The target is a phage protein from Paenibacillus.

Target sequence: MPLIYHFDPEQVRIRETVNEEDVEFELTFLQNESLFSNMREVQKKFEDNDVYTDVLFYLNQDQERQYRIIVRKDFYDDFLLALMKYRIVNKLEWVD

Starting nanobody binder, numbered sequentially along the chain: QVQLQESGGGLEQAGDSLRLSCAASGLTDDRYEMGWFRQAPGKEREFVAYINWVVGSTYYTNSVKGRFTISRDNAKNTVYLQMNSLKPEDTAVYYCARSNVIGEEFLESDINYWGQGTQVTVSS

Predicted complex (target, then binder):
Amino acid sequence: MPLIYHFDPEQVRIRETVNEEDVEFELTFLQNESLFSNMREVQKKFEDNDVYTDVLFYLNQDQERQYRIIVRKDFYDDFLLALMKYRIVNKLEWVD
Amino acid sequence: QVQLQESGGGLEQAGDSLRLSCAASGLTDDRYEMGWFRQAPGKEREFVAYINWVVGSTYYTNSVKGRFTISRDNAKNTVYLQMNSLKPEDTAVYYCARSNVIGEEFLESDINYWGQGTQVTVSS
């Protein structure tokens, strides 16, 4: 039963590339410095412990205000919950 | 490796209906988008319709809205394009396409796998 997310496309663009063992997210923050700053809190949540060893955050050198995040599939739902907690996404729901 | 096989193309009269099928094999994950592009003689390949495999949301180019319906059968790993009220302008090679990229659009540049194409010809 997949978990899906909703976001304001005027504030952020979200794109997933699904690979065999991970998902690569590209998040581009448009007009809202507050949301861009909130990604640092998401990053801290995953980097400031020993549990999430395969959630990797990069700032894209070629695109201003773009994060690239590589998320092992085990941590996919944990990553979505963090995006929700820090208001990057505005709704999560289960789809039957 | 993912492989896509189209079927159901043919010659039809304007106003008739036709159903295309695209059977997928070799699927290894559940997060992808599938859809259809078409290419008329002398024209660039254009988007027709897609379906988000997980959510099941469907999207159509304006020229086919209300006439074409995309659907899926998860048990058969098959996507269908029901084409009603066919017009001569629908004449094209129809390509099934699959992308591992999930976003707001179904872009040709994001397509990972293409079918071989099936010819649809609609006469006046």

Every structure here, and every gain, loss or tie in binding, is computed rather than measured.

## Design 1: Gly103 to Ala

The Gly103 to Ala variant is predicted to bind the target better. In the binder's CDR3, glycine only grazes the target's Ile14, whereas alanine rests against the target's Arg15. Elsewhere, binder Glu105 gains a salt bridge to Arg15, and binder Val54 meets target Ile4. The methyl group may add contact while steadying the loop. This becomes the running best.

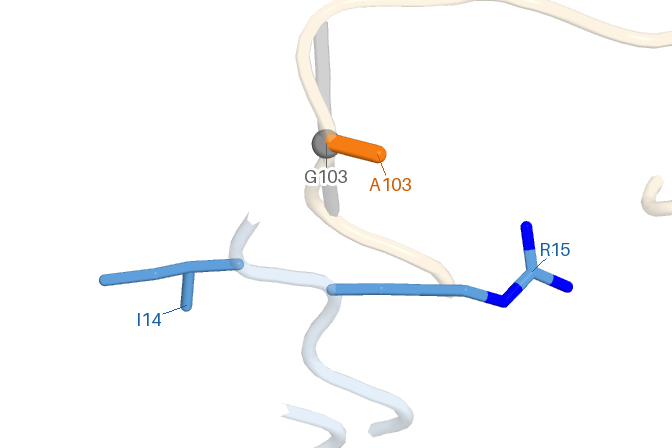
Gly103 to Ala beside target Ile14 and Arg15, with the old side chain gray, the new one orange and target residues blue. Here and below, any dashes link polar atoms that lie close in one sampled model; the discussion ignores those that don't recur across predictions.

## Design 2: Val101 to Thr

Judged against the running best, the Val101 to Thr variant has a firmer predicted hold on the target. This CDR3 valine lies against the target's Arg15 and Thr17. Threonine, similar in shape, keeps the Arg15 contact and hydrogen-bonds to Thr17, so its hydroxyl probably suits this polar strand better than a methyl. The change is kept.

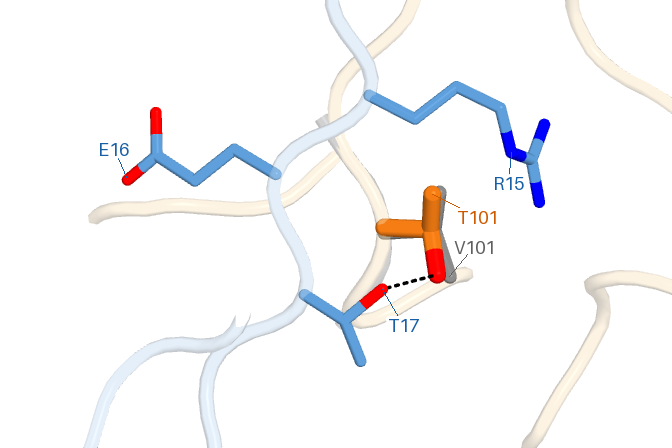
Val101 to Thr with target Arg15, Glu16 and Thr17.

## Design 3: Arg31 to Asn

The complex bearing Arg31 to Asn is predicted to be looser than with the running best. From CDR1, arginine forms a salt bridge with the target's Glu16, hydrogen-bonds to its Tyr76 and Leu3 backbone, and leans on Val18 and Tyr76. Asparagine merely brushes Val18, apparently too short to replace this network. Binder Asp30 picks up target Val18 and Lys73 without making up the loss. Arg31 stays.

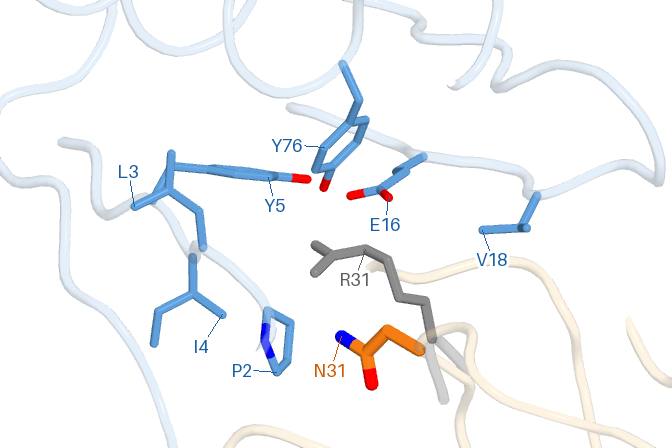
Arg31 to Asn with target Leu3, Glu16, Val18, Tyr76 and neighbors.

## Design 4: Ile102 to Phe

The predicted effect of Ile102 to Phe on binding is negative. Both residues touch the target's Glu16 and share a backbone hydrogen bond with it from CDR3. However, binder Val55 loses target Ile4, and binder Glu104 loses target Phe7. The larger ring may shift how the loops sit. Ile102 stays.

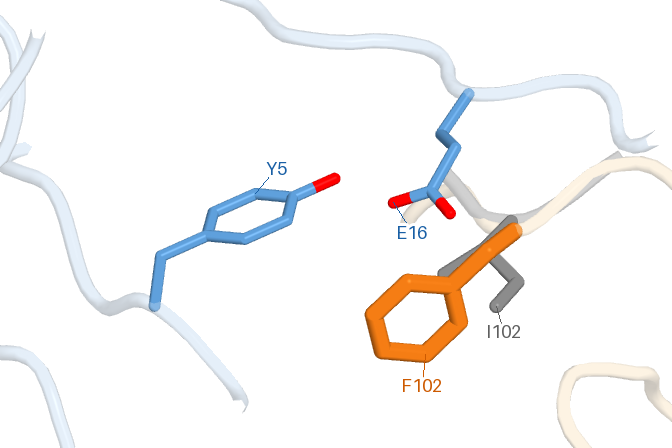
Ile102 to Phe with target Tyr5 and Glu16.

## Design 5: Arg31 to Pro and Asp110 to Tyr

If Arg31 to Pro and Asp110 to Tyr are made, binding is expected to be far poorer. No reliable bound arrangement emerges, so the new contacts are unknown. The pair removes both the Arg31 network and the salt bridge from CDR3's Asp110 to the target's Arg15. Their shares of the loss cannot be separated, and neither is kept.

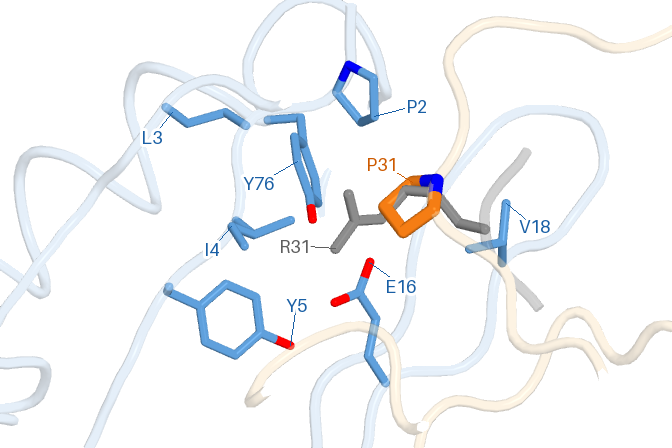
Arg31 to Pro with target Leu3, Glu16, Val18, Tyr76 and neighbors.

## Design 6: Ile102 to Tyr

The Ile102 to Tyr variant is predicted to bind the target far worse. Tyrosine keeps the backbone bond to the target's Glu16, but otherwise trades that residue for target Tyr5. Binder Val55 again loses target Ile4. As with phenylalanine, a ring seems to fit less well than compact isoleucine, which stays.

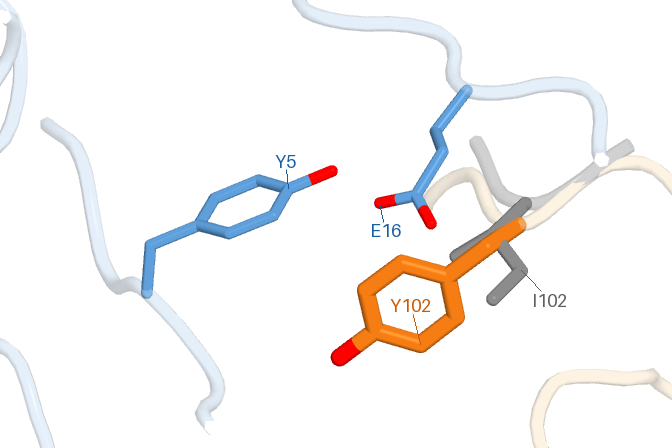
Ile102 to Tyr with target Tyr5 and Glu16.

## Design 7: Arg31 to His

Against the running best, the Arg31 to His variant's modelled hold is far looser. Histidine still touches the target's Val18 and Tyr76, but a hydrogen bond replaces the Glu16 salt bridge, and the bonds to Leu3 and Tyr76 disappear. The contacts do not explain why it fares worse than asparagine, which retains less. The change is dropped.

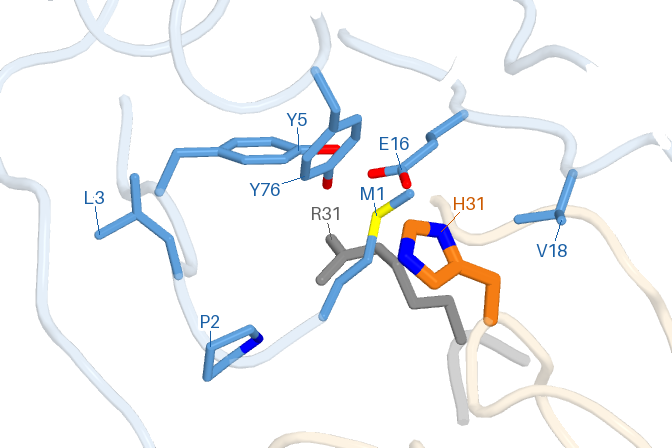
Arg31 to His with target Leu3, Glu16, Val18, Tyr76 and neighbors.

## Design 8: Arg31 to Gln

With Arg31 to Gln, the complex is predicted to be looser than with the running best. Glutamine only skims the target's Leu3, Ile4, Val18 and Tyr76. Binder Asp30 again gains target Val18 and Lys73, while binder Glu104 loses target Phe7. The site appears to need arginine's reach and multiple hydrogen-bond donors, so Arg31 remains.

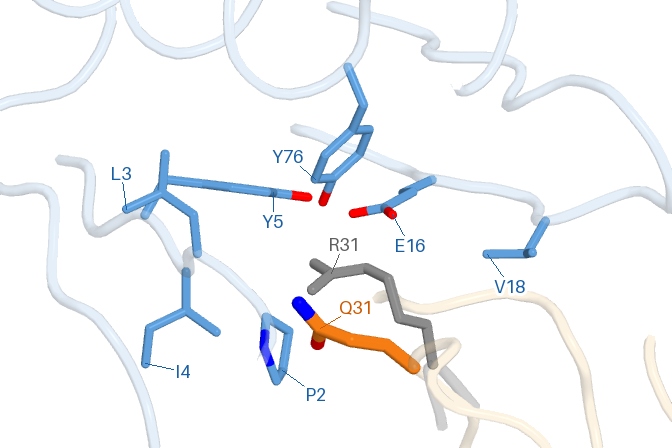
Arg31 to Gln with target Leu3, Ile4, Glu16, Val18, Tyr76 and neighbors.

## Design 9: Ile102 to Lys and Asp110 to Arg

The predicted effect of Ile102 to Lys with Asp110 to Arg is strongly negative. The binder finds no dependable placement on the target. Arginine at 110 could repel the target's Arg15, which aspartate attracts, and lysine removes isoleucine's branched hydrophobic shape. Either or both could be responsible, and neither is kept.

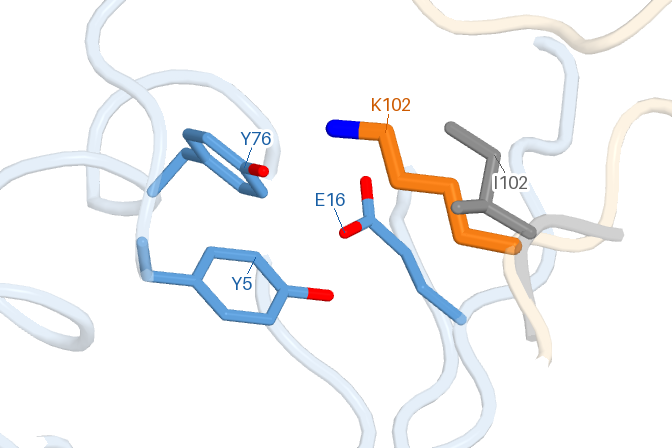
Ile102 to Lys with target Tyr5, Glu16 and Tyr76.

## Design 10: Ile102 to Gln

If Ile102 to Gln is made, binding is expected to be far poorer. The backbone hydrogen bond to the target's Glu16 survives, but the close packing against that residue goes. Since the bond also persists with both aromatics, the preference for isoleucine probably reflects side-chain shape and nonpolar character. Ile102 stays.

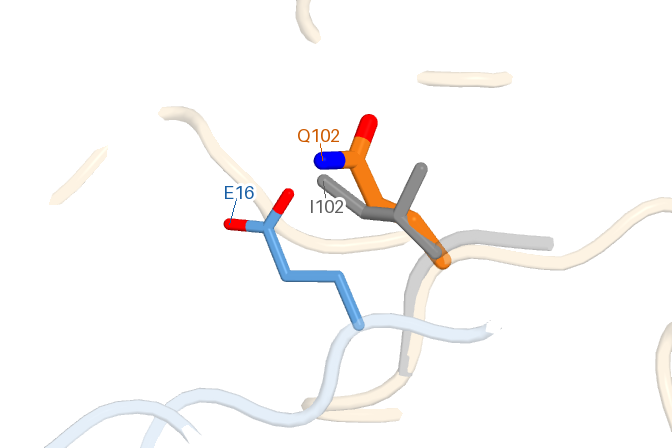
Ile102 to Gln with target Glu16.

## Design 11: Val55 to Ala

The Val55 to Ala variant is predicted to bind the target better. In CDR2, valine sits against the target's Ile4, which alanine scarcely reaches. Binder Arg31 also loses its salt bridge to target Glu16. These losses do not explain the gain, though a smaller side chain might ease crowding. This becomes the running best.

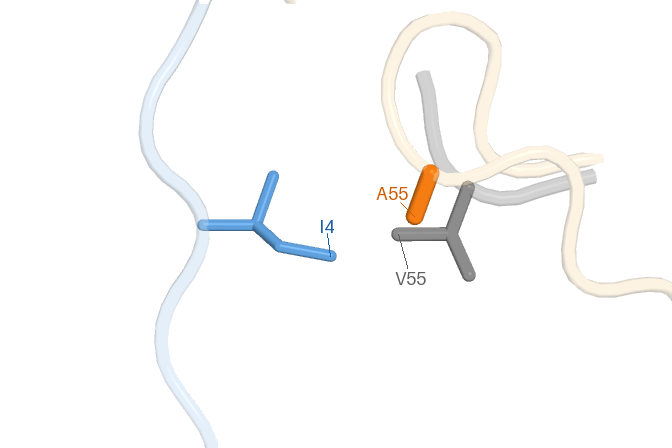
Val55 to Ala with target Ile4.

## Design 12: Val54 to Leu

Judged against the running best, the Val54 to Leu variant's modelled hold is neither firmer nor looser. Leucine keeps this CDR2 position's contacts with the target's Pro2 and Ile4 and adds Val95, while binder Ala103 slips from target Arg15. The nonpolar patch seems to accept either side chain. Val54 is retained.

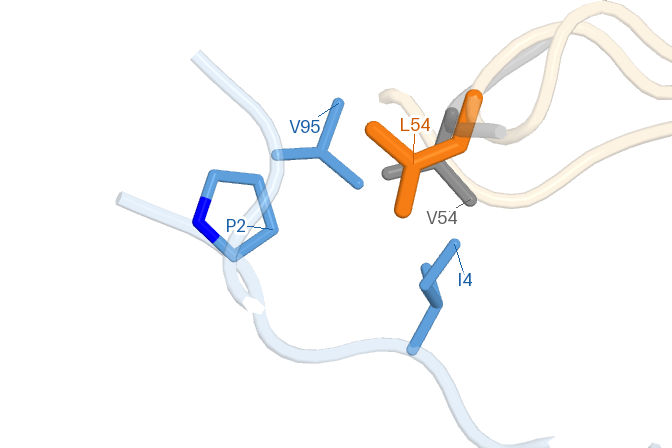
Val54 to Leu with target Pro2, Ile4 and Val95.

## Design 13: Asp29 to Glu and Glu33 to Met

The complex bearing Asp29 to Glu and Glu33 to Met, both in CDR1, is predicted to be tighter than with the running best. The longer Glu29 keeps aspartate's salt bridge to the target's Lys73 and also lies against its Val18. Neither residue at 33 contacts the target consistently. Binder Glu104 gains a salt bridge to target Arg13, while binder Ala103 and Glu105 lose target Arg15. Removing a negative charge might also help near this acidic target, but neither change can be credited alone. Both are carried forward.

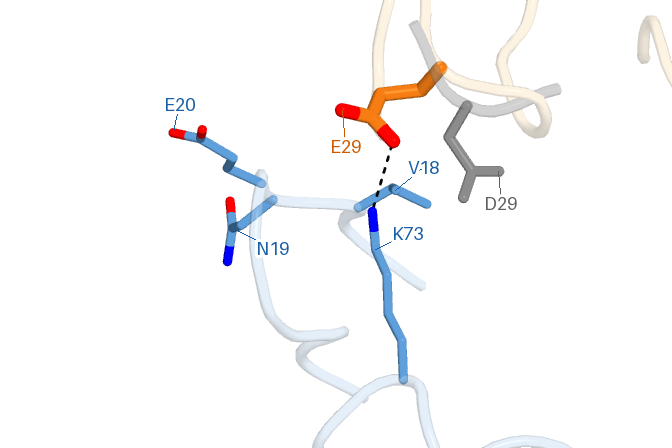
Asp29 to Glu with target Val18, Asn19, Glu20 and Lys73.

## Design 14: Ala55 to Pro

The predicted effect of Ala55 to Pro is negative. A faint contact with the target's Ile4 gives way to one with its Val95. Binder Trp53 gains target Pro2. Binder Arg31 regains the Glu16 salt bridge but loses its hydrogen bonds to target Leu3 and Tyr76, suggesting those bonds matter more. Proline's rigid ring may reshape CDR2. Ala55 stays.

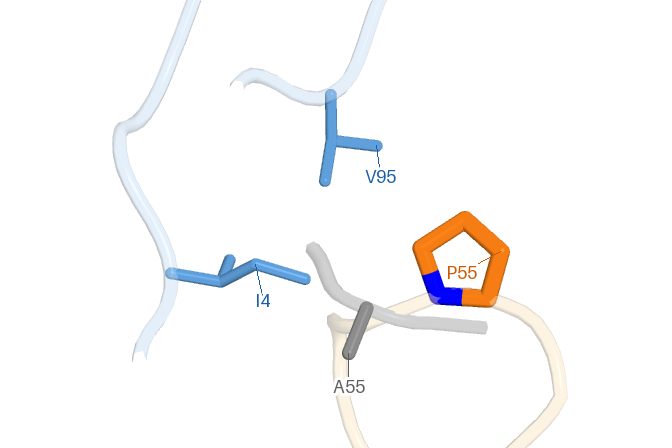
Ala55 to Pro with target Ile4 and Val95.

## Design 15: Ala103 to Glu

If Ala103 to Glu is made, binding is expected to be poorer. Alanine now only lightly meets the target's Ile14 and Arg15. Glutamate presses against Arg15 and forms a salt bridge with it, but binder Glu104 loses its bridge to target Arg13. Another acid in this already acidic loop may just redistribute the charge pairs. Ala103 stays.

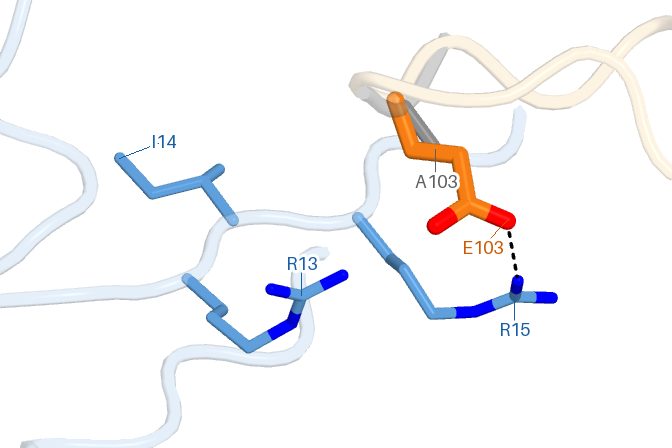
Ala103 to Glu with target Arg13, Ile14 and Arg15.

## Design 16: Glu104 to Trp

The Glu104 to Trp variant is predicted to bind the target worse. From CDR3, glutamate lies along the target's Phe7 and pairs with its Arg13. Tryptophan gives up both for target Pro9, a nonpolar contact that apparently cannot replace them. Glu104 stays.

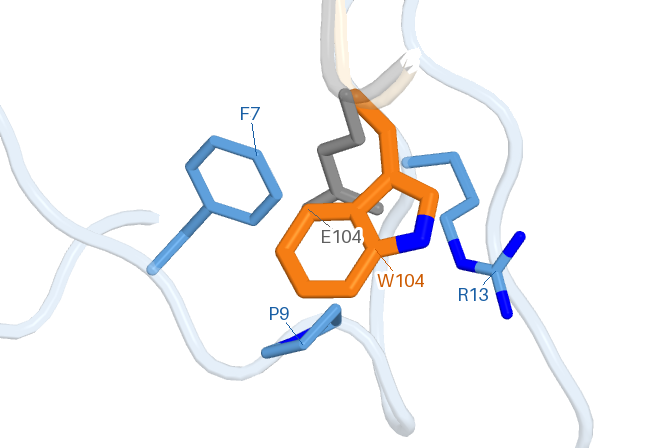
Glu104 to Trp with target Phe7, Pro9 and Arg13.

## What the predictions favor

The overall best is design 13, which carries Asp29 to Glu, Glu33 to Met, Val55 to Ala, Val101 to Thr and Gly103 to Ala. Its interface is modelled with confidence, and it is predicted to bind far better than the starting nanobody.

Final sequence: QVQLQESGGGLEQAGDSLRLSCAASGLTEDRYMMGWFRQAPGKEREFVAYINWVAGSTYYTNSVKGRFTISRDNAKNTVYLQMNSLKPEDTAVYYCARSNTIAEEFLESDINYWGQGTQVTVSS

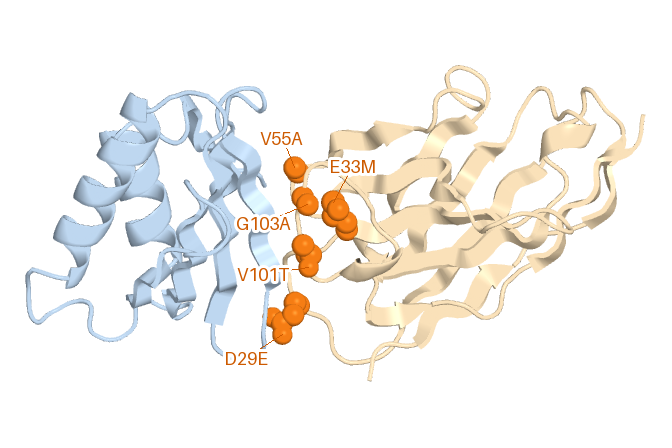
The final complex, with the target pale blue, the binder pale orange and side chains that differ from the start as orange spheres.

The predictions favor a CDR3 that follows the target's strand, with backbone hydrogen bonds from binder Asn100 to Val18 and from binder Ile102 to Glu16. Position 101 benefits from a small hydroxyl side chain for target Thr17, 102 prefers a branched aliphatic one, and 103 does best with alanine. Acids at 104 and 110 pair with target Arg13 and Arg15, although Asp110 is never changed alone.

In CDR1, the models favor arginine at 31, bonded to the target's Leu3 backbone and Tyr76, and place an acid at 29 against target Lys73. In CDR2, valine or leucine at 54 covers target Pro2 and Ile4, with a small alanine at 55.

The predictions argue against shorter replacements for Arg31, aromatics or glutamine at 102, proline at 55, an extra acid at 103 and tryptophan at 104. A new contact is no guarantee of better predicted binding, especially when established ones are lost nearby.